# A minibinder against gamma-aminobutyrate:alpha-ketoglutarate aminotransferase

The surface this binder covers is mostly loop, rich in leucine, with a short strand running through it and helices on its flanks. It belongs to gamma-aminobutyrate:alpha-ketoglutarate aminotransferase from Pseudomonadota, and the sequence here may be just one domain of the enzyme.

Target sequence: MAAAHAVLDVIAEEQLCQRAEQLGSHLQEVLNQARATCPAIVDVRGRGSMVAVEFNDPQTGEPSPEFTRLVQQKAQENGLLLLSCGVYGNVIRFLYPLTIPDAQFSKALDILARVLKS

Starting binder, 70 residues: HYYESENGAAVLRLMRLKGLETYVMVSYSKDDGMSEEMIRVAKRLIRAVMNGDPEEVLRAYKEEQAIAAR

Computed backbone of the complex, before any changes:
Amino acid sequence: MAAAHAVLDVIAEEQLCQRAEQLGSHLQEVLNQARATCPAIVDVRGRGSMVAVEFNDPQTGEPSPEFTRLVQQKAQENGLLLLSCGVYGNVIRFLYPLTIPDAQFSKALDILARVLKS
Amino acid sequence: HYYESENGAAVLRLMRLKGLETYVMVSYSKDDGMSEEMIRVAKRLIRAVMNGDPEEVLRAYKEEQAIAAR
């Protein structure tokens, strides 16, 4: 029956949306807490599991692709490989499969937090 | 650990890159202001991850950083 199938699809979609919000909220918390010690972070934004962090030079206020490269390099050295984006190359965007085990996601976020504290 | 839609894709995979266990978190989205060149390199990276080819992952990542530095 098409109606019963549609109801099951709605429930599955709501569970995925809740998962996306949970993962995205945890990531945004890590990034927002890092702002206390990382003045280059000028924006943290997200919608569900799609999250981005933007870096400027804190002295000039200009976009800092250089700091973004440094974050990427430190992350890679600690076992986390991330891509940059944005017109100026000063944004790191996080999008990940919602099926990631909680333990793996937490380990990736621990690496990210460590990198941003430097 | 792979997600794909008509507007983008994402991968997260634990891979050994030059002797280091590395979480490779790579994505692209057509909706988020990524240049065509950046999307191409992200796709190259995702394919390398899906193929389990760590040397290609490293080559594609170098290309990404070179493009981003322009």

Every structure here is modeled, and every verdict on binding is a prediction drawn from scoring that modeled interface.

The binder lays its third strand along target residues Gly79 to Leu83. Its second strand faces target Leu95, Pro97 and Ile100, and both its helices reach target Leu83. Each round makes replacements in the incumbent, the best binder so far, and is judged against it.

## The second helix and the paired strand

Round 1 makes Ala68Ile near the end of the second helix, where the alanine only grazes target Arg69 and Ser84. The variant ranks lower, and the starting design remains the incumbent. Isoleucine brushes the same residues just as lightly, so its bulk adds no real packing, though the contacts do not explain the loss.

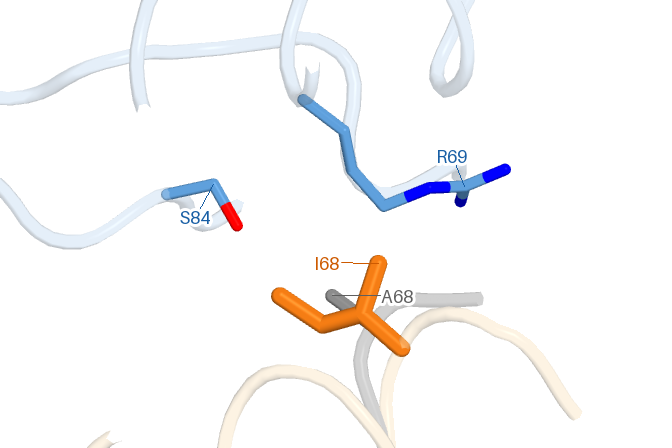
Ala68Ile beside target Arg69 and Ser84, with the old side chain gray, the new one orange and target residues blue. Throughout, dashed lines are the polar contacts of just the one model drawn; the text follows the consensus of the predictions, so the two can differ.

Round 2 combines Glu21Leu and Tyr23His in the third strand. Glu21 hardly reaches target Gly79, whereas Tyr23 forms backbone hydrogen bonds with target Gly79 and Leu81 and rests against Gln104, Lys107 and Ile111 on a target helix. The pair underperforms badly in silico and is dropped. No reliable binding geometry emerges. The smaller, more polar histidine may cover that helix poorly, but the two effects cannot be separated.

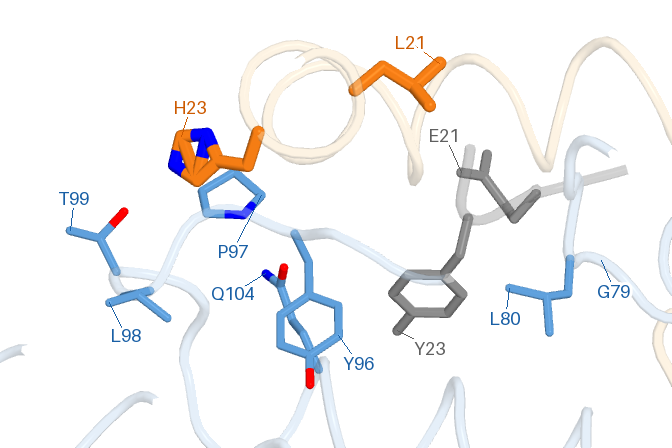
Tyr23His and Glu21Leu laid onto the earlier design's pose, with target Gly79, Leu80, Tyr96 and Gln104.

In round 3, Thr22Gln changes a strand residue lying against target Gly79 and Leu80. This is computed to be strongly unfavorable, and threonine stays. The model can no longer place the binder with confidence. Beta-branched threonine favors an extended backbone, so a long, flexible glutamine may loosen the strand right beside its hydrogen bonds to the target.

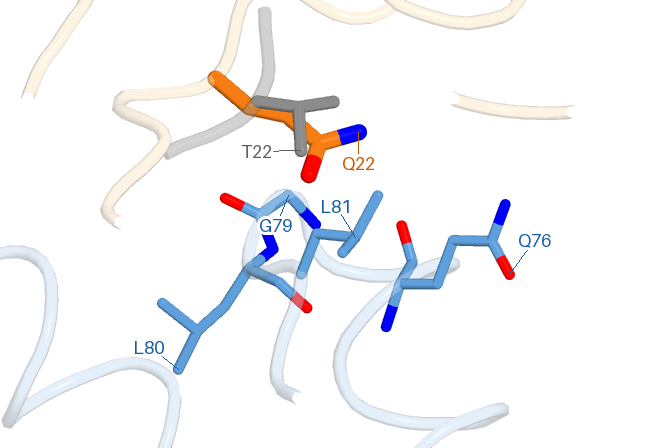
Thr22Gln laid onto the earlier design's pose, with target Gln76, Gly79, Leu80 and Leu81.

## The sheet face and the helix beside it

Round 4 pairs Leu12Trp with Ala68Asp. Leu12, on the second strand, contacts target Pro97 and Ile100, while Ala68 skims target Arg69 and Ser84. The variant ranks far lower and is set aside. Its position on the target is uncertain. Tryptophan may be too large for the site, or aspartate, a poor helix former, may unsettle the second helix.

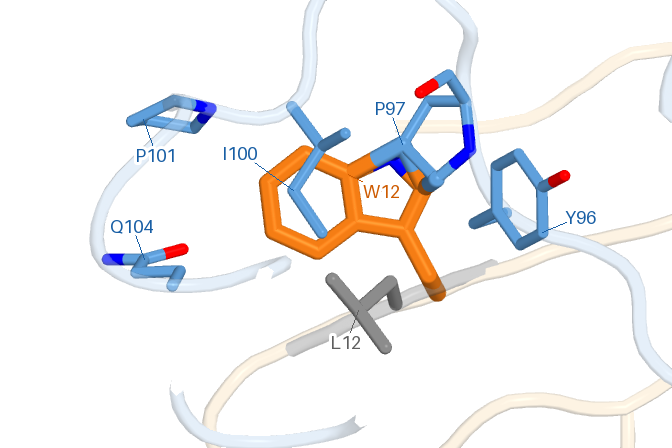
Leu12Trp with target Tyr96, Pro97, Ile100, Pro101 and Gln104.

Met25Ile and Ala68Phe come together in round 5. Met25 pairs its backbone with target Leu81 and nestles against target Leu82 and Phe94; Ala68 sits at the rim. The result is much inferior by the score, so neither is kept. Ile25 retains the backbone bond and touches target Leu80 and Leu82, but no longer Phe94. Phe68 reaches target Tyr88 and Gly89, and binder His1 gains a hydrogen bond to target Thr99. Extra contacts evidently guarantee nothing. Losing methionine's flexible reach is one plausible cause, and bulk at position 68 is another.

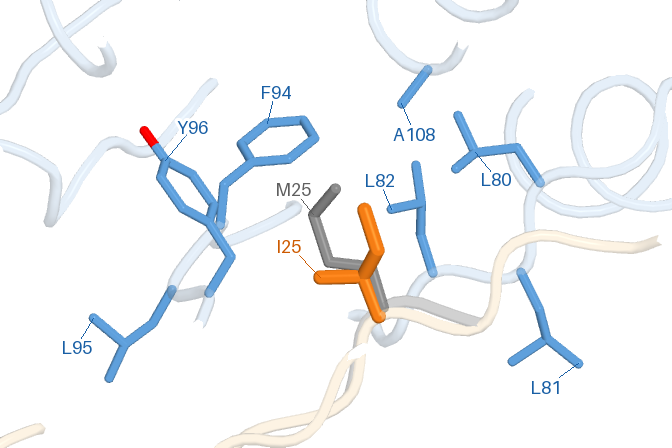
Met25Ile among target Leu80, Leu81, Leu82 and Phe94.

Round 6 tests Tyr61Leu in the second helix. The tyrosine lies across target Gln76, Leu81 and Leu83 and hydrogen-bonds to the backbone of target Leu82. The variant is expected to be a weaker binder, and the incumbent stands. Leucine touches only target Leu81, which suggests that hydrophobicity alone cannot substitute for the ring's breadth and its hydroxyl.

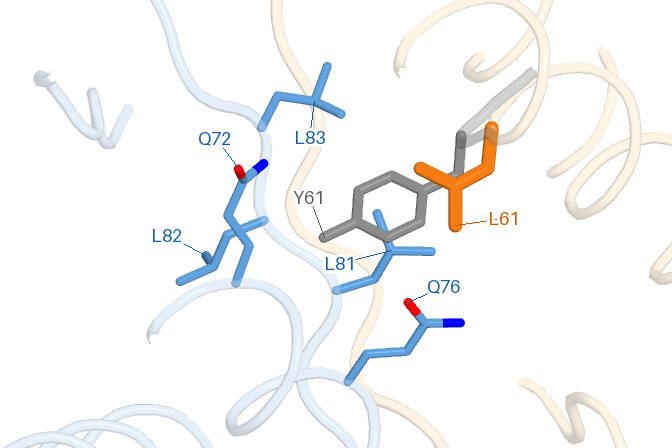
Tyr61Leu with target Gln72, Gln76, Leu81, Leu82 and Leu83.

Round 7 brings Leu12Phe and Lys62Arg. Leu12 sits on target Pro97 and Ile100, and Lys62, in the second helix, has no lasting partner on the target. This variant outperforms the start in silico and becomes the incumbent, carrying both replacements forward. Phe12 keeps the leucine's contacts and extends to target Gln104 and Ala108, while binder His1 now touches and hydrogen-bonds to target Thr99. Arg62 stays out of the interface. A ring spanning the target's loop and helix is the likelier explanation, although neither replacement is tested alone.

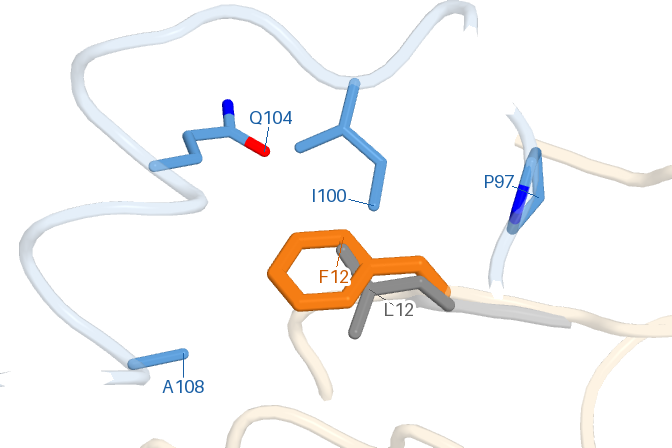
Leu12Phe with target Pro97, Ile100, Gln104 and Ala108.

## Around target Leu83 and Leu95

Round 8 makes Val26Glu in the third strand and Leu45Tyr in the first helix. Both original residues press against target Leu83. The variant ranks far below the incumbent and is discarded, with no dependable docking geometry. Burying a carboxylate against leucine would be costly, and tyrosine could crowd the same spot; either might be responsible.

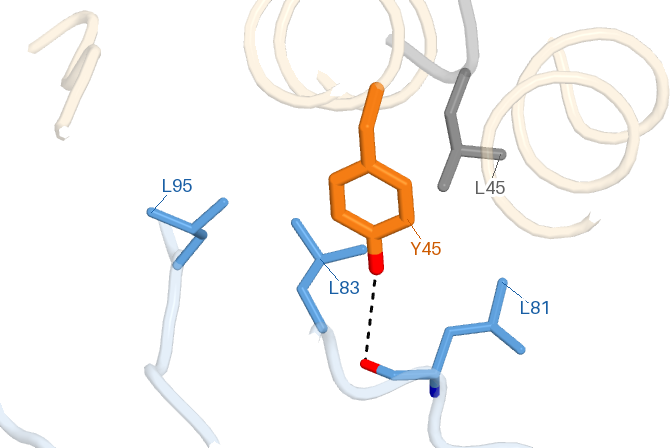
Leu45Tyr with target Leu81, Leu83 and Leu95.

Ser27Ile, in round 9, alters a small third-strand residue touching target Leu95. The prediction is a much weaker binder, so serine is retained. The model finds no convincing placement. Isoleucine might seem a natural partner for leucine, but there is probably too little room here for a branched side chain.

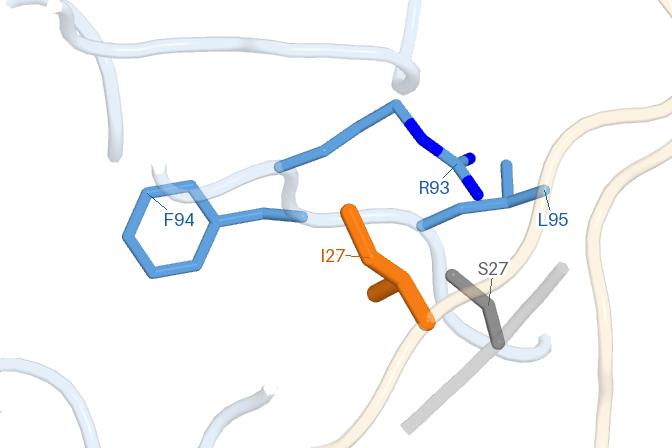
Ser27Ile laid onto the earlier design's pose, with target Arg93, Phe94 and Leu95.

Round 10 moves one residue along to Tyr28Ile, where the tyrosine has only glancing contact with target Arg93 and Leu95. The two designs rank about level, and the incumbent is kept. Isoleucine grazes target Leu95, binder Asp32 picks up target Cys85, and binder His1 loses its bond to the backbone of target Thr99. The ring at position 28 appears dispensable, at least when another strand-favoring residue takes its place.

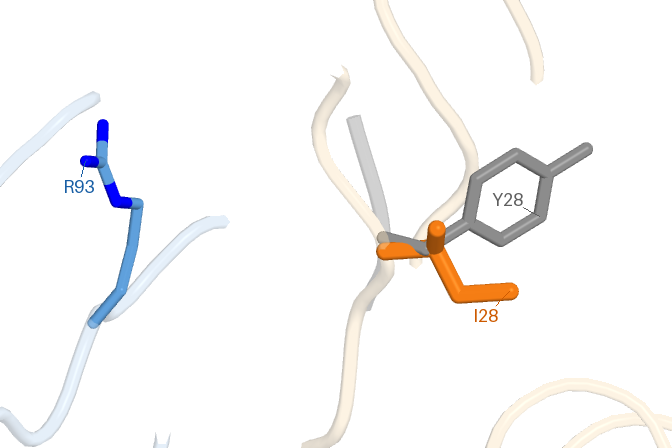
Tyr28Ile beside target Arg93.

Round 11 joins Tyr28Gln to Tyr61Leu, changing both the peripheral tyrosine and the one covering target Gln76, Leu81 and Leu83. The combination is computed to be highly unfavorable and goes no further. Gln28 has no consistent contact, Leu61 again reaches only target Leu81, and binder His1 lets go of target Thr99. The drop is larger than for Tyr61Leu alone, hinting that glutamine supports the strand less well, although the incumbent has changed since that comparison.

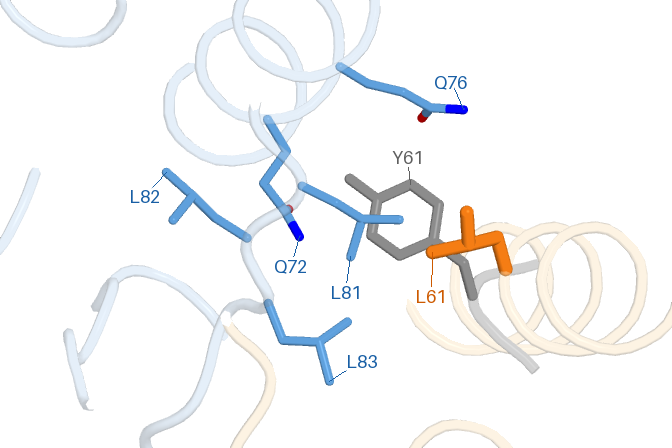
Tyr61Leu shown with target Gln72, Gln76 and Leu81 through Leu83.

## The middle of the sheet and the amino terminus

Round 12 introduces Tyr23Val and Met25Gly. Besides pairing their backbones with the target, the incumbent's Tyr23 covers target Gln104, Lys107, Ala108 and Ile111, and its Met25 reaches target Leu82, Tyr96 and Phe105. The variant underperforms by a wide margin in silico and is dropped. No trustworthy arrangement of the complex remains. Shortening both side chains probably hollows out the interface, and glycine may also make the strand too flexible.

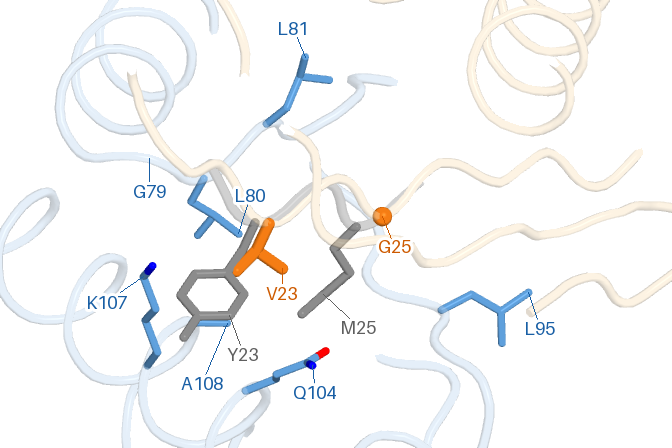
Tyr23Val and Met25Gly with target Gly79, Leu81, Gln104, Lys107 and Ala108.

In round 13 the replacement is His1Glu. The terminal histidine lies along target Pro97, Thr99, Ile100 and Pro101, hydrogen-bonding to both the backbone and side chain of the threonine. By the score there is little to choose between them, so histidine stays. Glutamate still touches target Pro97 and Thr99 without those bonds, and binder Ala68 settles against target Arg69. Hydrogen bonds at a mobile chain end may be worth little, since water competes for them.

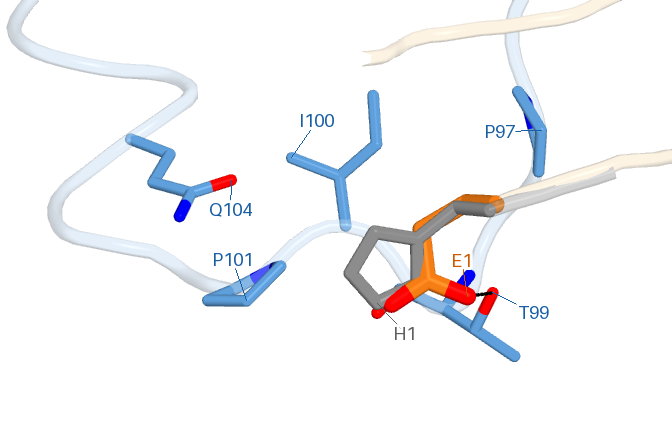
His1Glu with target Pro97, Thr99, Ile100 and Pro101.

Round 14 combines Val24Ile and Ser27Tyr, at strand positions resting on target Leu81 and Leu95 respectively. It ranks much lower, leaving the incumbent in place. Ile24 keeps the valine's partner, and Tyr27 adds target Arg93. Binder Phe12, Leu20 and Met25 gain target Tyr96, Asn78 and Leu80 respectively, while binder His1 loses target Thr99. These scattered changes suggest that the binder shifts to accommodate the ring. That would agree with Ser27Ile, but Val24Ile may contribute too.

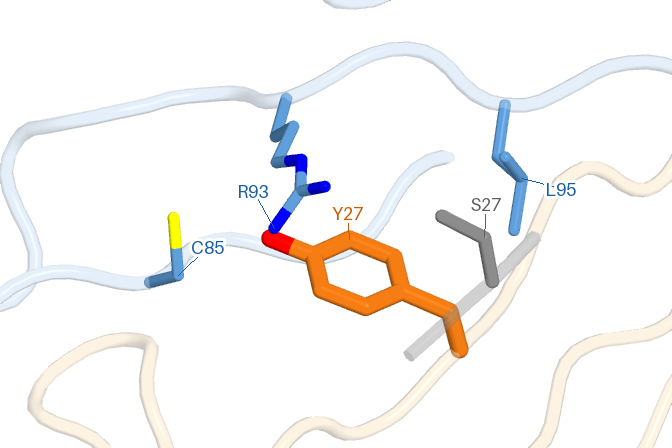
Ser27Tyr with target Cys85, Arg93 and Leu95.

Ala10Ile and Leu45Pro make up round 15. Ala10, on the second strand, fits against target Leu95 and Tyr96, and Leu45 meets target Leu83. The variant is expected to be a far weaker binder and is not kept. Its binding mode is unresolved. Proline is likely to disrupt the first helix, and isoleucine may overfill the alanine's space, so the cause remains ambiguous.

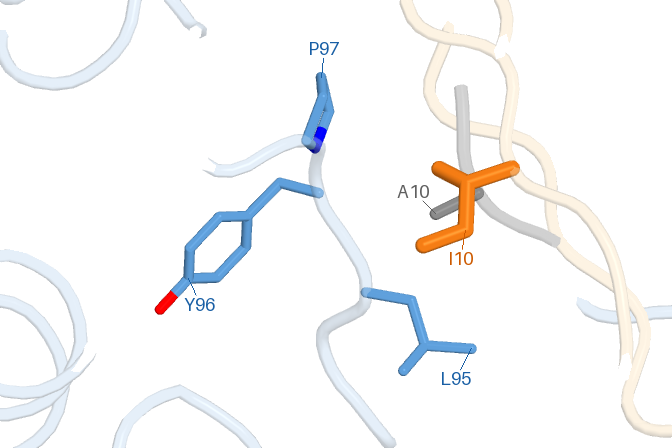
Ala10Ile with target Leu95, Tyr96 and Pro97.

## The target's Ser84 loop and Gln104 helix

Round 16 makes Glu64Tyr in the second helix. The glutamate lies against target Leu83 and hydrogen-bonds to the backbone and side chain of target Ser84. The replacement is computed to be favorable, and this variant becomes the incumbent. Tyrosine keeps the leucine contact and the bond to the backbone, giving up the one to the serine side chain. Binder Asp32 gains contact with target Cys85 and a backbone hydrogen bond with target Gly86. Target Leu82 passes from binder Met25 to binder Val26, while binder Ala10 and Phe12 lose target Tyr96 and Pro97 respectively. A ring plausibly suits the leucine better than a charged side chain does, though the adjustments elsewhere may matter as well.

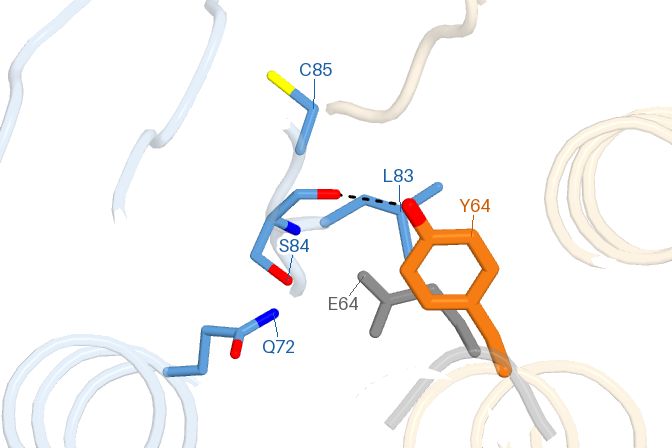
Glu64Tyr with target Gln72, Leu83, Ser84 and Cys85.

Round 17 tries Phe12Lys, where the ring now covers target Ile100, Gln104 and Ala108. The variant is far inferior by the score, and phenylalanine stays. Lysine touches only target Ile100. Binder Met25 trades target Phe105 for Leu80 and Tyr96, the backbone of binder Ser27 bonds to target Arg93, and binder His1 loosens its hold on target Pro97 and Thr99. The likely cost is exchanging a broad nonpolar surface for a flexible, charged chain on a largely hydrophobic patch.

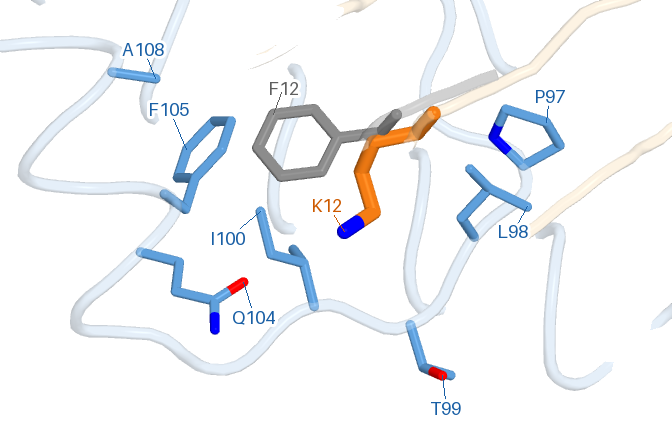
Phe12Lys with target Pro97, Ile100, Gln104, Phe105 and Ala108.

Round 18 makes Leu14Pro, at a second-strand position with no persistent target contact. The variant ranks higher and takes over as incumbent. Proline just brushes target Gln104, binder Leu20 gains target Glu77, and binder Phe12 loses target Ala108. These small changes do not explain the gain, although proline might stiffen the backbone in a useful shape.

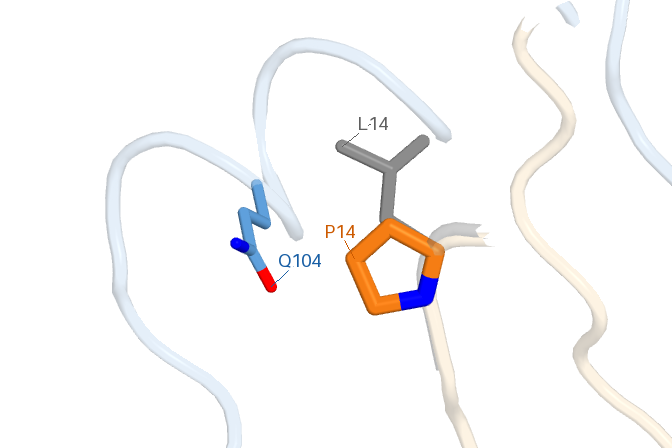
Leu14Pro beside target Gln104.

## The interface as a whole

The best design of the series is the round 18 variant, which carries Leu12Phe, Leu14Pro, Lys62Arg and Glu64Tyr. It ranks far above the start, and its interface is predicted with confidence.

Final binder: HYYESENGAAVFRPMRLKGLETYVMVSYSKDDGMSEEMIRVAKRLIRAVMNGDPEEVLRAYREYQAIAAR

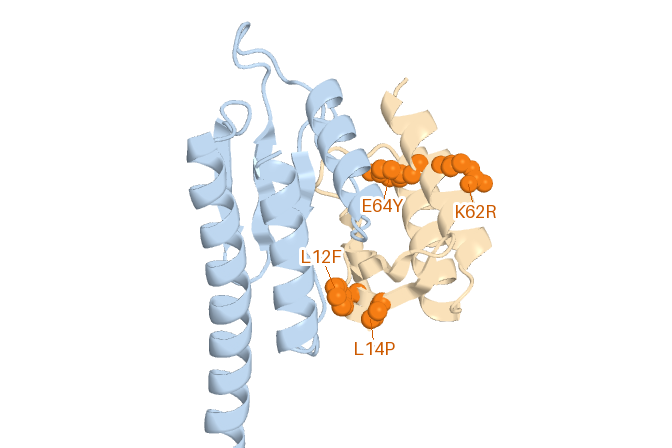
The whole final complex, with the target pale blue, the binder pale orange and side chains that differ from the start as orange spheres.

The predictions favor a binder strand that pairs with the backbone of target Gly79 and Leu81 through binder positions 23 and 25. Along that strand they favor threonine at 22, a broad tyrosine at 23 against the target helix, a long, flexible methionine at 25, and a small residue at 27 opposite target Leu95. Single replacements support the preferences at 22 and 27, while those at 23 and 25 rest on paired changes.

On one side of the strand, the models favor phenylalanine at binder position 12, over target Ile100 and Gln104, with alanine retained at 10 and proline at 14. On the other, target Leu81 and Leu83 are best covered by tyrosines at binder positions 61 and 64, alongside the binder's aliphatic Val24, Val26 and Leu45. Binder Asp32 adds a salt bridge to target Arg93, though no round tests it. Binder positions 1 and 28 each tolerate a replacement.

The predictions argue against lysine at binder position 12, against swapping the ring at 61 for leucine, and against added bulk at 27 or 68. Less directly, they also discourage shrinking 23 and 25, putting a charge at 26, or placing proline in the first helix.